The surface that this nanobody covers is largely helical and rich in charge. Arginines line one helix, which continues through a histidine and an alanine to an aspartate, and a second helix and several loops border the site. The target is a DNA glycosylase/AP lyase H2TH DNA-binding domain-containing protein from Actinomycetota.

Target sequence: MDQARLAGVGNLIADEALWKAGLDPRRPASSLTTAETRRLHRHLRAVVSDLLERGGSHLGDLLAARVPGGRCPRDGEPLARDQVGGRTTWWCPRHQR

Starting nanobody: QVQLVESGGGLVQPGGRLRLSCAASGFTLRIDEMQWYRQSPGTERELVAAIWIKDGDADYGDSVKGRFTISRDNAKTTVYLEMNSLKPEDTATYYCSALTPPRWYWGRGTQVTVSS

This is the structural model for those sequences.
Amino acid sequence: MDQARLAGVGNLIADEALWKAGLDPRRPASSLTTAETRRLHRHLRAVVSDLLERGGSHLGDLLAARVPGGRCPRDGEPLARDQVGGRTTWWCPRHQR
Amino acid sequence: QVQLVESGGGLVQPGGRLRLSCAASGFTLRIDEMQWYRQSPGTERELVAAIWIKDGDADYGDSVKGRFTISRDNAKTTVYLEMNSLKPEDTATYYCSALTPPRWYWGRGTQVTVSS
């Protein structure tokens, strides 16, 4: 597996977990409450566990929507896209805060 | 078919209490997490409380922490939101949501109105 594929999996996992936890990816880590951090960690573990249990074909619920014009599978809100921490990041501006 | 049905909403005075229920039926896949959200007209939907179904671990929005409690029944098919010390700011439609990857399911909502 090359480095580009590993980076892509990491981006997907991060976007999925933040989307499930309802957290805006632009927030500094220091701004998360203890509860927000706990929920993020639980969702990260669940996303990784689902990847392992389901194989690669079910990487994420957000995956298909990460395209220009894509919409949040939960809300129908047009997804935001920007560079966050030097990587292209997709998020729902309605429920991720 | 898959359904989430909320109940227990109503009109209550400030300082009062309500108990919301969300009954889940028709689910054949494991439900990972159930949540309560609320929305007032002209505002964004906000997370009120969430519970991890397997172990009952719960999280709360800052505005309700200490006043609201999310719980689940022994059969893991119903979640509750005990709402105490209600304020006018808590007035909203409350929605139940269930995550059973890869899908999210929503109930139709129940109205809570806190007014003198």

All structures and outcomes here come from a computational model, so they are plausible predictions that no experiment has checked. Residues are numbered sequentially along each chain, not by an antibody scheme. Each variant is made from, and compared with, the working design, meaning the best so far.

R30L, in CDR1, leaves predicted binding essentially unchanged and is not kept. Arg30 forms a salt bridge with target Asp50, which leucine cannot do. The model does not place the variant reliably, but the even result suggests that this ion pair adds little.

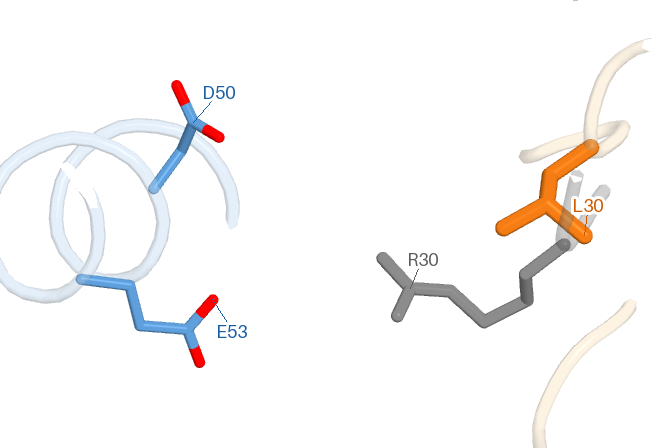
R30L beside target Asp50 and Glu53, with the old side chain in gray, the new one in orange and target residues in blue. Dashes in these pictures mark polar contacts in a single prediction; some don't hold up in repeat predictions, and the text doesn't count them.

With P102R, in CDR3, the nanobody is predicted to bind far better, and this becomes the working design. Pro102 simply rests against target Asp61. Arg102 lies along His58 and Gly60 of the same target loop, hydrogen-bonds to the backbone of Leu59 and pairs its own backbone with that of Asp61. Its neighbors Pro101 and Arg103 gain contacts too. Proline lacks an amide hydrogen and restricts the chain, so replacing it probably lets the two loops fit together, despite the like charge of target Arg54 nearby.

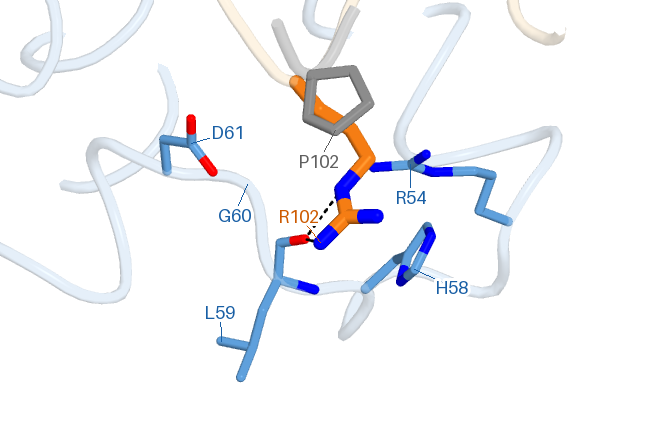
P102R with target Arg54, His58, Leu59, Gly60 and Asp61.

Combining D32Y in CDR1 with L99R in CDR3 is computed to be strongly unfavorable. In the working design, Asp32 grazes target Ala46 and Leu99 leans on target Lys20, while the variant has no dependable pose. Arginine may be repelled by the lysine, or tyrosine may be too large, but the two effects cannot be separated.

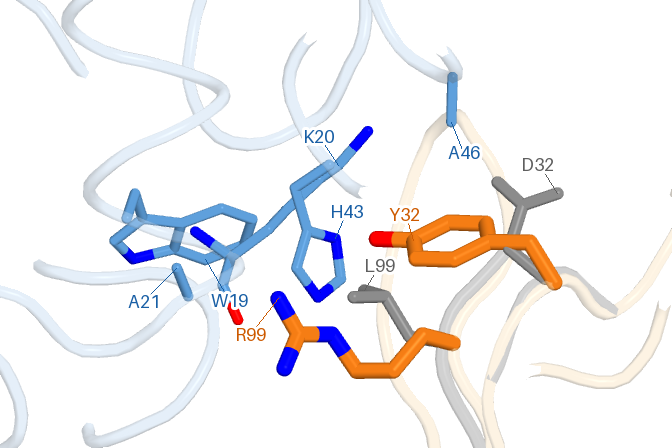
D32Y and L99R laid onto the earlier design's pose, with target Trp19, Lys20, Ala21, His43 and Ala46.

The CDR2 mutation W52H ranks far lower. Trp52 spreads across Arg42, His43 and Ala46 on the target helix. Where the histidine would sit is uncertain, but its smaller, more polar ring presumably cannot cover the same surface.

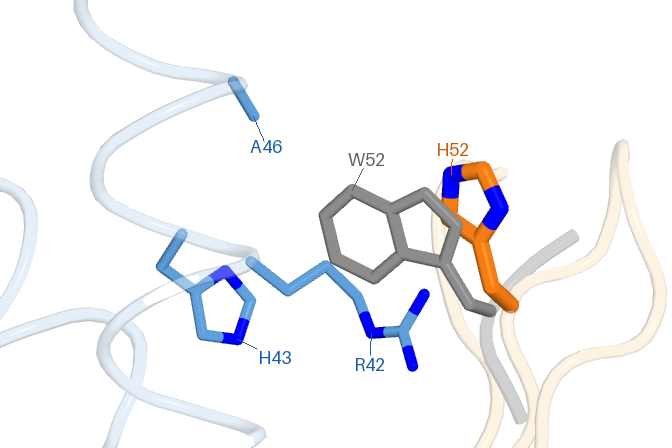
W52H with target Arg42, His43 and Ala46.

E33L, in CDR1, sharply reduces predicted binding. Glu33 makes a salt bridge to target Arg39 and a hydrogen bond to target His43. The variant's geometry is unresolved, but a hydrocarbon side chain can supply neither interaction, which is the likely cost.

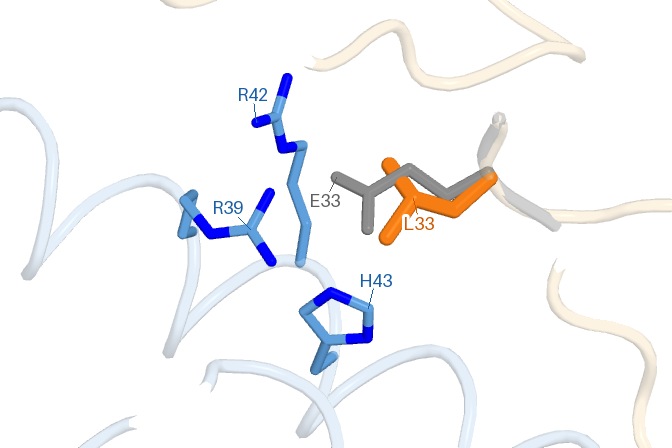
E33L laid onto the earlier design's pose, with target Arg39, Arg42 and His43.

For R102P with W104F, both in CDR3, the predicted effect is strongly negative. Arg102 holds the target loop around Gly60, and Trp104 nestles among target Trp19, Lys20 and Arg74. Neither replacement can be positioned with confidence. Restoring proline undoes the earlier gain and could explain the loss alone, so the effect of phenylalanine stays unknown.

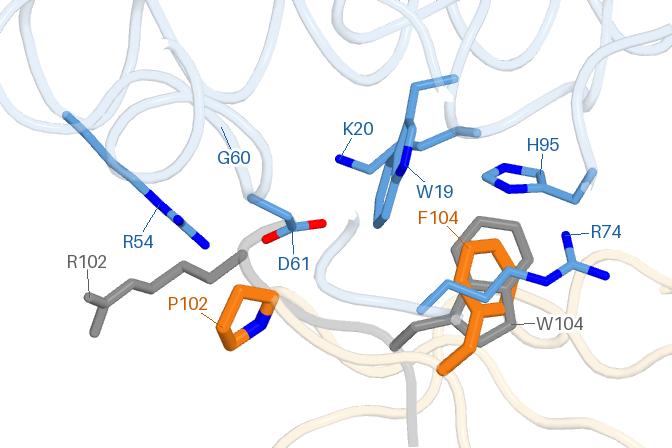
R102P and W104F with target Trp19, Lys20, Arg54, Gly60, Asp61, Arg74 and His95.

The L99W variant is predicted to bind much worse. Leucine at this CDR3 position touches target Lys20, whereas tryptophan also reaches Trp19 and His43. Meanwhile, binder Arg102 loses its contact with target Gly60. The bulky ring may push CDR3 out of its preferred position, so that touching more of the target gives a poorer fit.

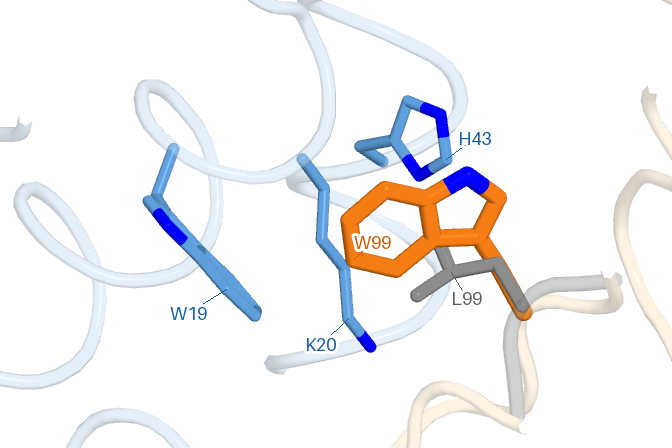
L99W with target Trp19, Lys20 and His43.

D57E, in CDR2, ranks about level with the working design and is not adopted. Asp57 forms salt bridges with target Arg38 and Arg42. The longer glutamate lies against both but pairs only with Arg38, suggesting some tolerance in how the negative charge is presented.

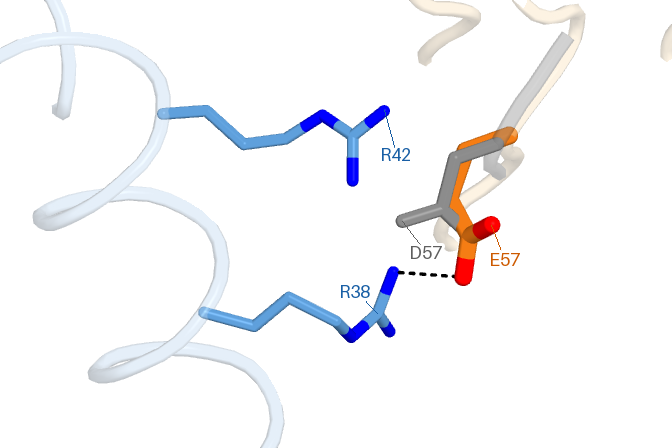
D57E with target Arg38 and Arg42.

D32H is computed to be favorable and joins Arg102 in the working design. Where Asp32 only brushes target Ala46, histidine settles against Ala46 and Asp50 and hydrogen-bonds to the latter. This CDR1 site probably benefits from exchanging an acid near a target carboxylate for a compact ring that can donate a hydrogen bond.

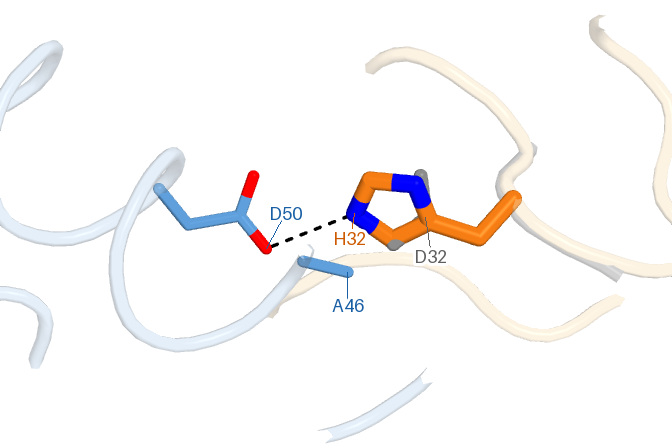
D32H with target Ala46 and Asp50.

With R102S, predicted binding is reduced. Serine preserves the backbone hydrogen bond between CDR3 and target Asp61 but gives up the contact with Gly60. Backbone pairing thus appears to be only part of this position's contribution, with a longer side chain adding useful packing.

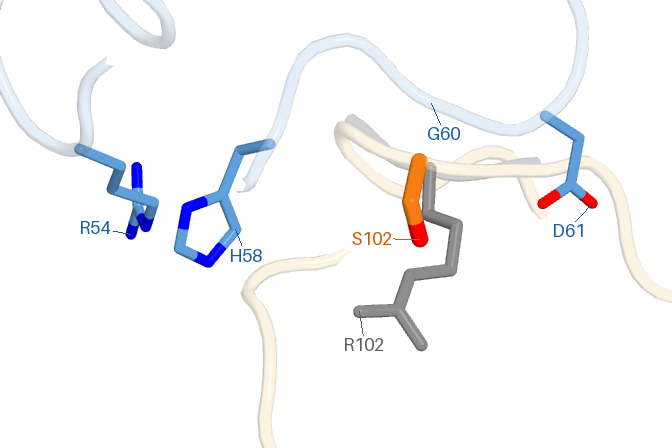
R102S with target Arg54, His58, Gly60 and Asp61.

The CDR3 pair L99Q and P101H ranks far lower. Gln99 trades leucine's packing against target Lys20 for a hydrogen bond to that residue's backbone. His101 retains proline's contacts with target Lys20 and Asp50, reaches His58 and adds a hydrogen bond to Asp50. However, binder His32 loses its own bond to Asp50 and its contact with Ala46, and Arg102 loses its backbone pairing. The new polar contacts seem to displace more valuable ones, though neither mutation can be blamed individually.

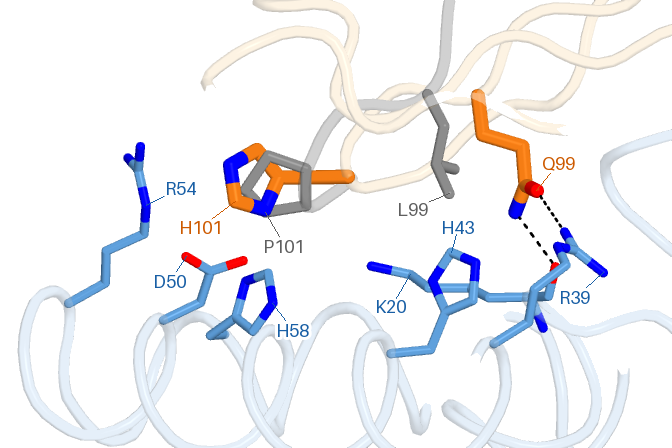
L99Q and P101H with target Lys20, Arg39, His43, Asp50, Arg54 and His58.

Together, D59Y in CDR2 and R102L in CDR3 improve predicted binding, and both are carried forward. Asp59 forms salt bridges with target Arg38 and Arg42, whereas tyrosine lies across Ala35, Glu36 and Arg39. Leu102 keeps the backbone bond to target Asp61 and covers His58 as well as Gly60. Binder Glu33 also gains packing against its partners. Broader coverage of the helix and removal of a positive charge near target Arg54 are both plausible causes, and their shares are unknown.

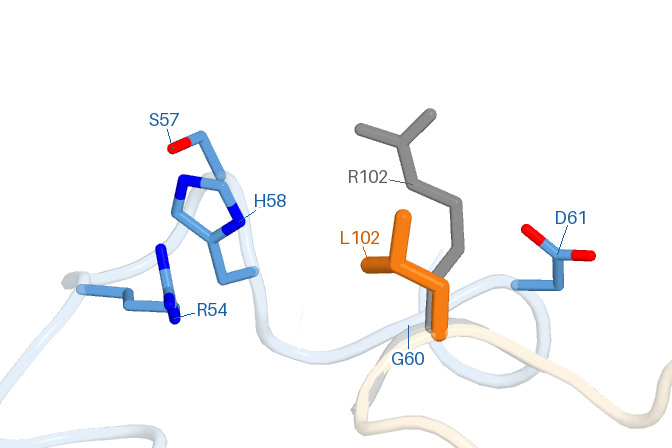
R102L with target Arg54, Ser57, His58, Gly60 and Asp61.

The predicted effect of D55M, in CDR2, is large and negative. Asp55 pairs with target Arg42, while methionine finds no lasting partner. Binder Ala58 also loses its backbone hydrogen bond to target Arg38, and Leu102 loses its hold on target Gly60 and Asp61. This salt bridge may therefore help to orient the whole nanobody.

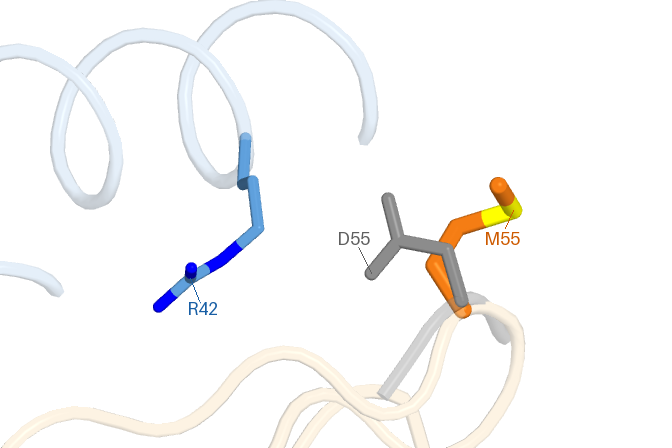
D55M with target Arg42.

A variant carrying H32N in CDR1 and Y59D in CDR2 is predicted to bind worse. Asparagine maintains the hydrogen bond to target Asp50 without histidine's packing. Aspartate forms salt bridges with target Arg38 and Arg39 but leaves Ala35 and Glu36 uncovered, and binder Glu33 and Ala58 lose contacts too. Polar pairing apparently fails to make up for the loss of one or both rings.

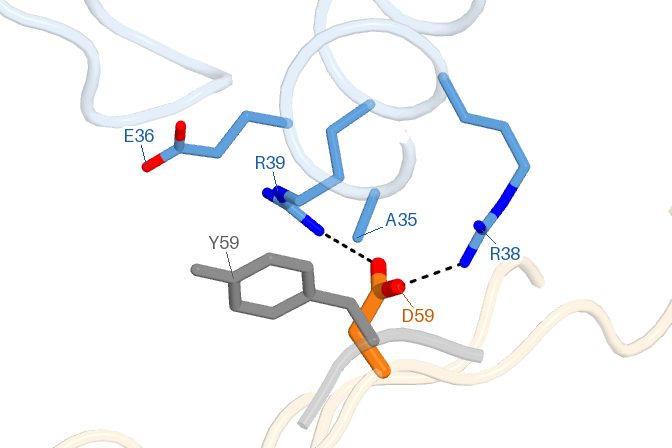
Y59D with target Ala35, Glu36, Arg38 and Arg39.

L29F, in CDR1, is computed to be roughly neutral, so leucine stays. Phenylalanine rests against target Arg54, which leucine scarcely reaches, but the added contact brings no evident benefit.

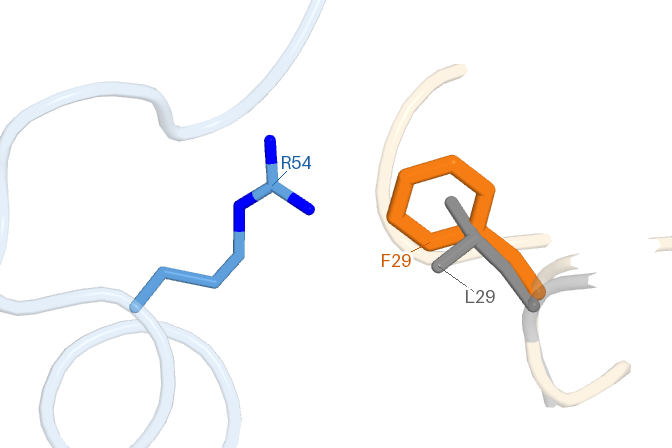
L29F with target Arg54.

Y59H in CDR2 with R103K in CDR3 ranks lower. Histidine keeps tyrosine's contacts with target Glu36 and Arg39 but misses Ala35. Arg103 lies against target Asp61 and forms a salt bridge with it, whereas lysine makes only glancing contact. Either loss of reach could be responsible, and the packing gained by binder Tyr37 and Asp57 does not appear to compensate.

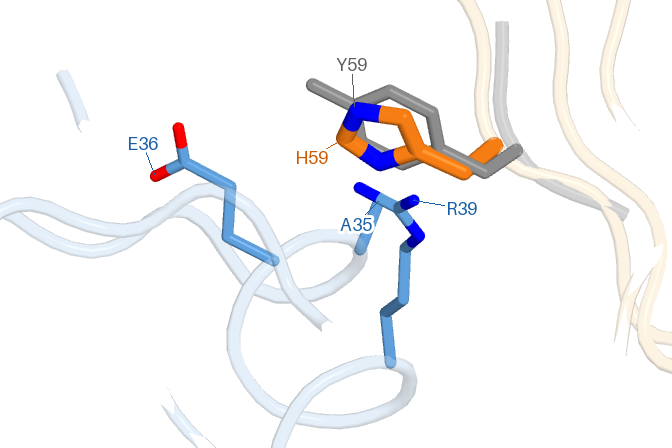
Y59H with target Ala35, Glu36 and Arg39.

The best design overall carries D32H, D59Y and P102L. It ranks far higher than the starting nanobody, and its interface is modelled with confidence.

Final sequence: QVQLVESGGGLVQPGGRLRLSCAASGFTLRIHEMQWYRQSPGTERELVAAIWIKDGDAYYGDSVKGRFTISRDNAKTTVYLEMNSLKPEDTATYYCSALTPLRWYWGRGTQVTVSS

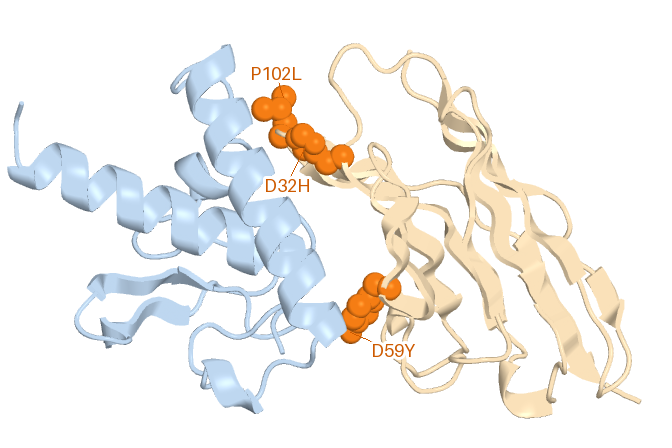
The final complex, with the target in pale blue, the binder in pale orange and side chains that differ from the start as orange spheres.

Against this target, the predictions favor acidic side chains facing the arginine-rich helix, especially binder Glu33 and Asp55, with the broad ring of Trp52 alongside. Position 57 accepts either acid. Position 32 is best served by histidine, which both packs and hydrogen-bonds at target Asp50. In CDR3, position 102 favors a residue that can pair its backbone with target Asp61 and reach Gly60, as arginine and leucine do, while position 99 does best with leucine. Binder Tyr59, Arg103 and Trp104 belong to the favored interface, although they are tested only in paired mutations.

The predictions argue against proline or serine at 102, a smaller ring at 52, hydrophobic replacements at 33 or 55, and extra bulk at 99. They also disfavor new contacts that come at the expense of the fit between CDR3 and the target loop.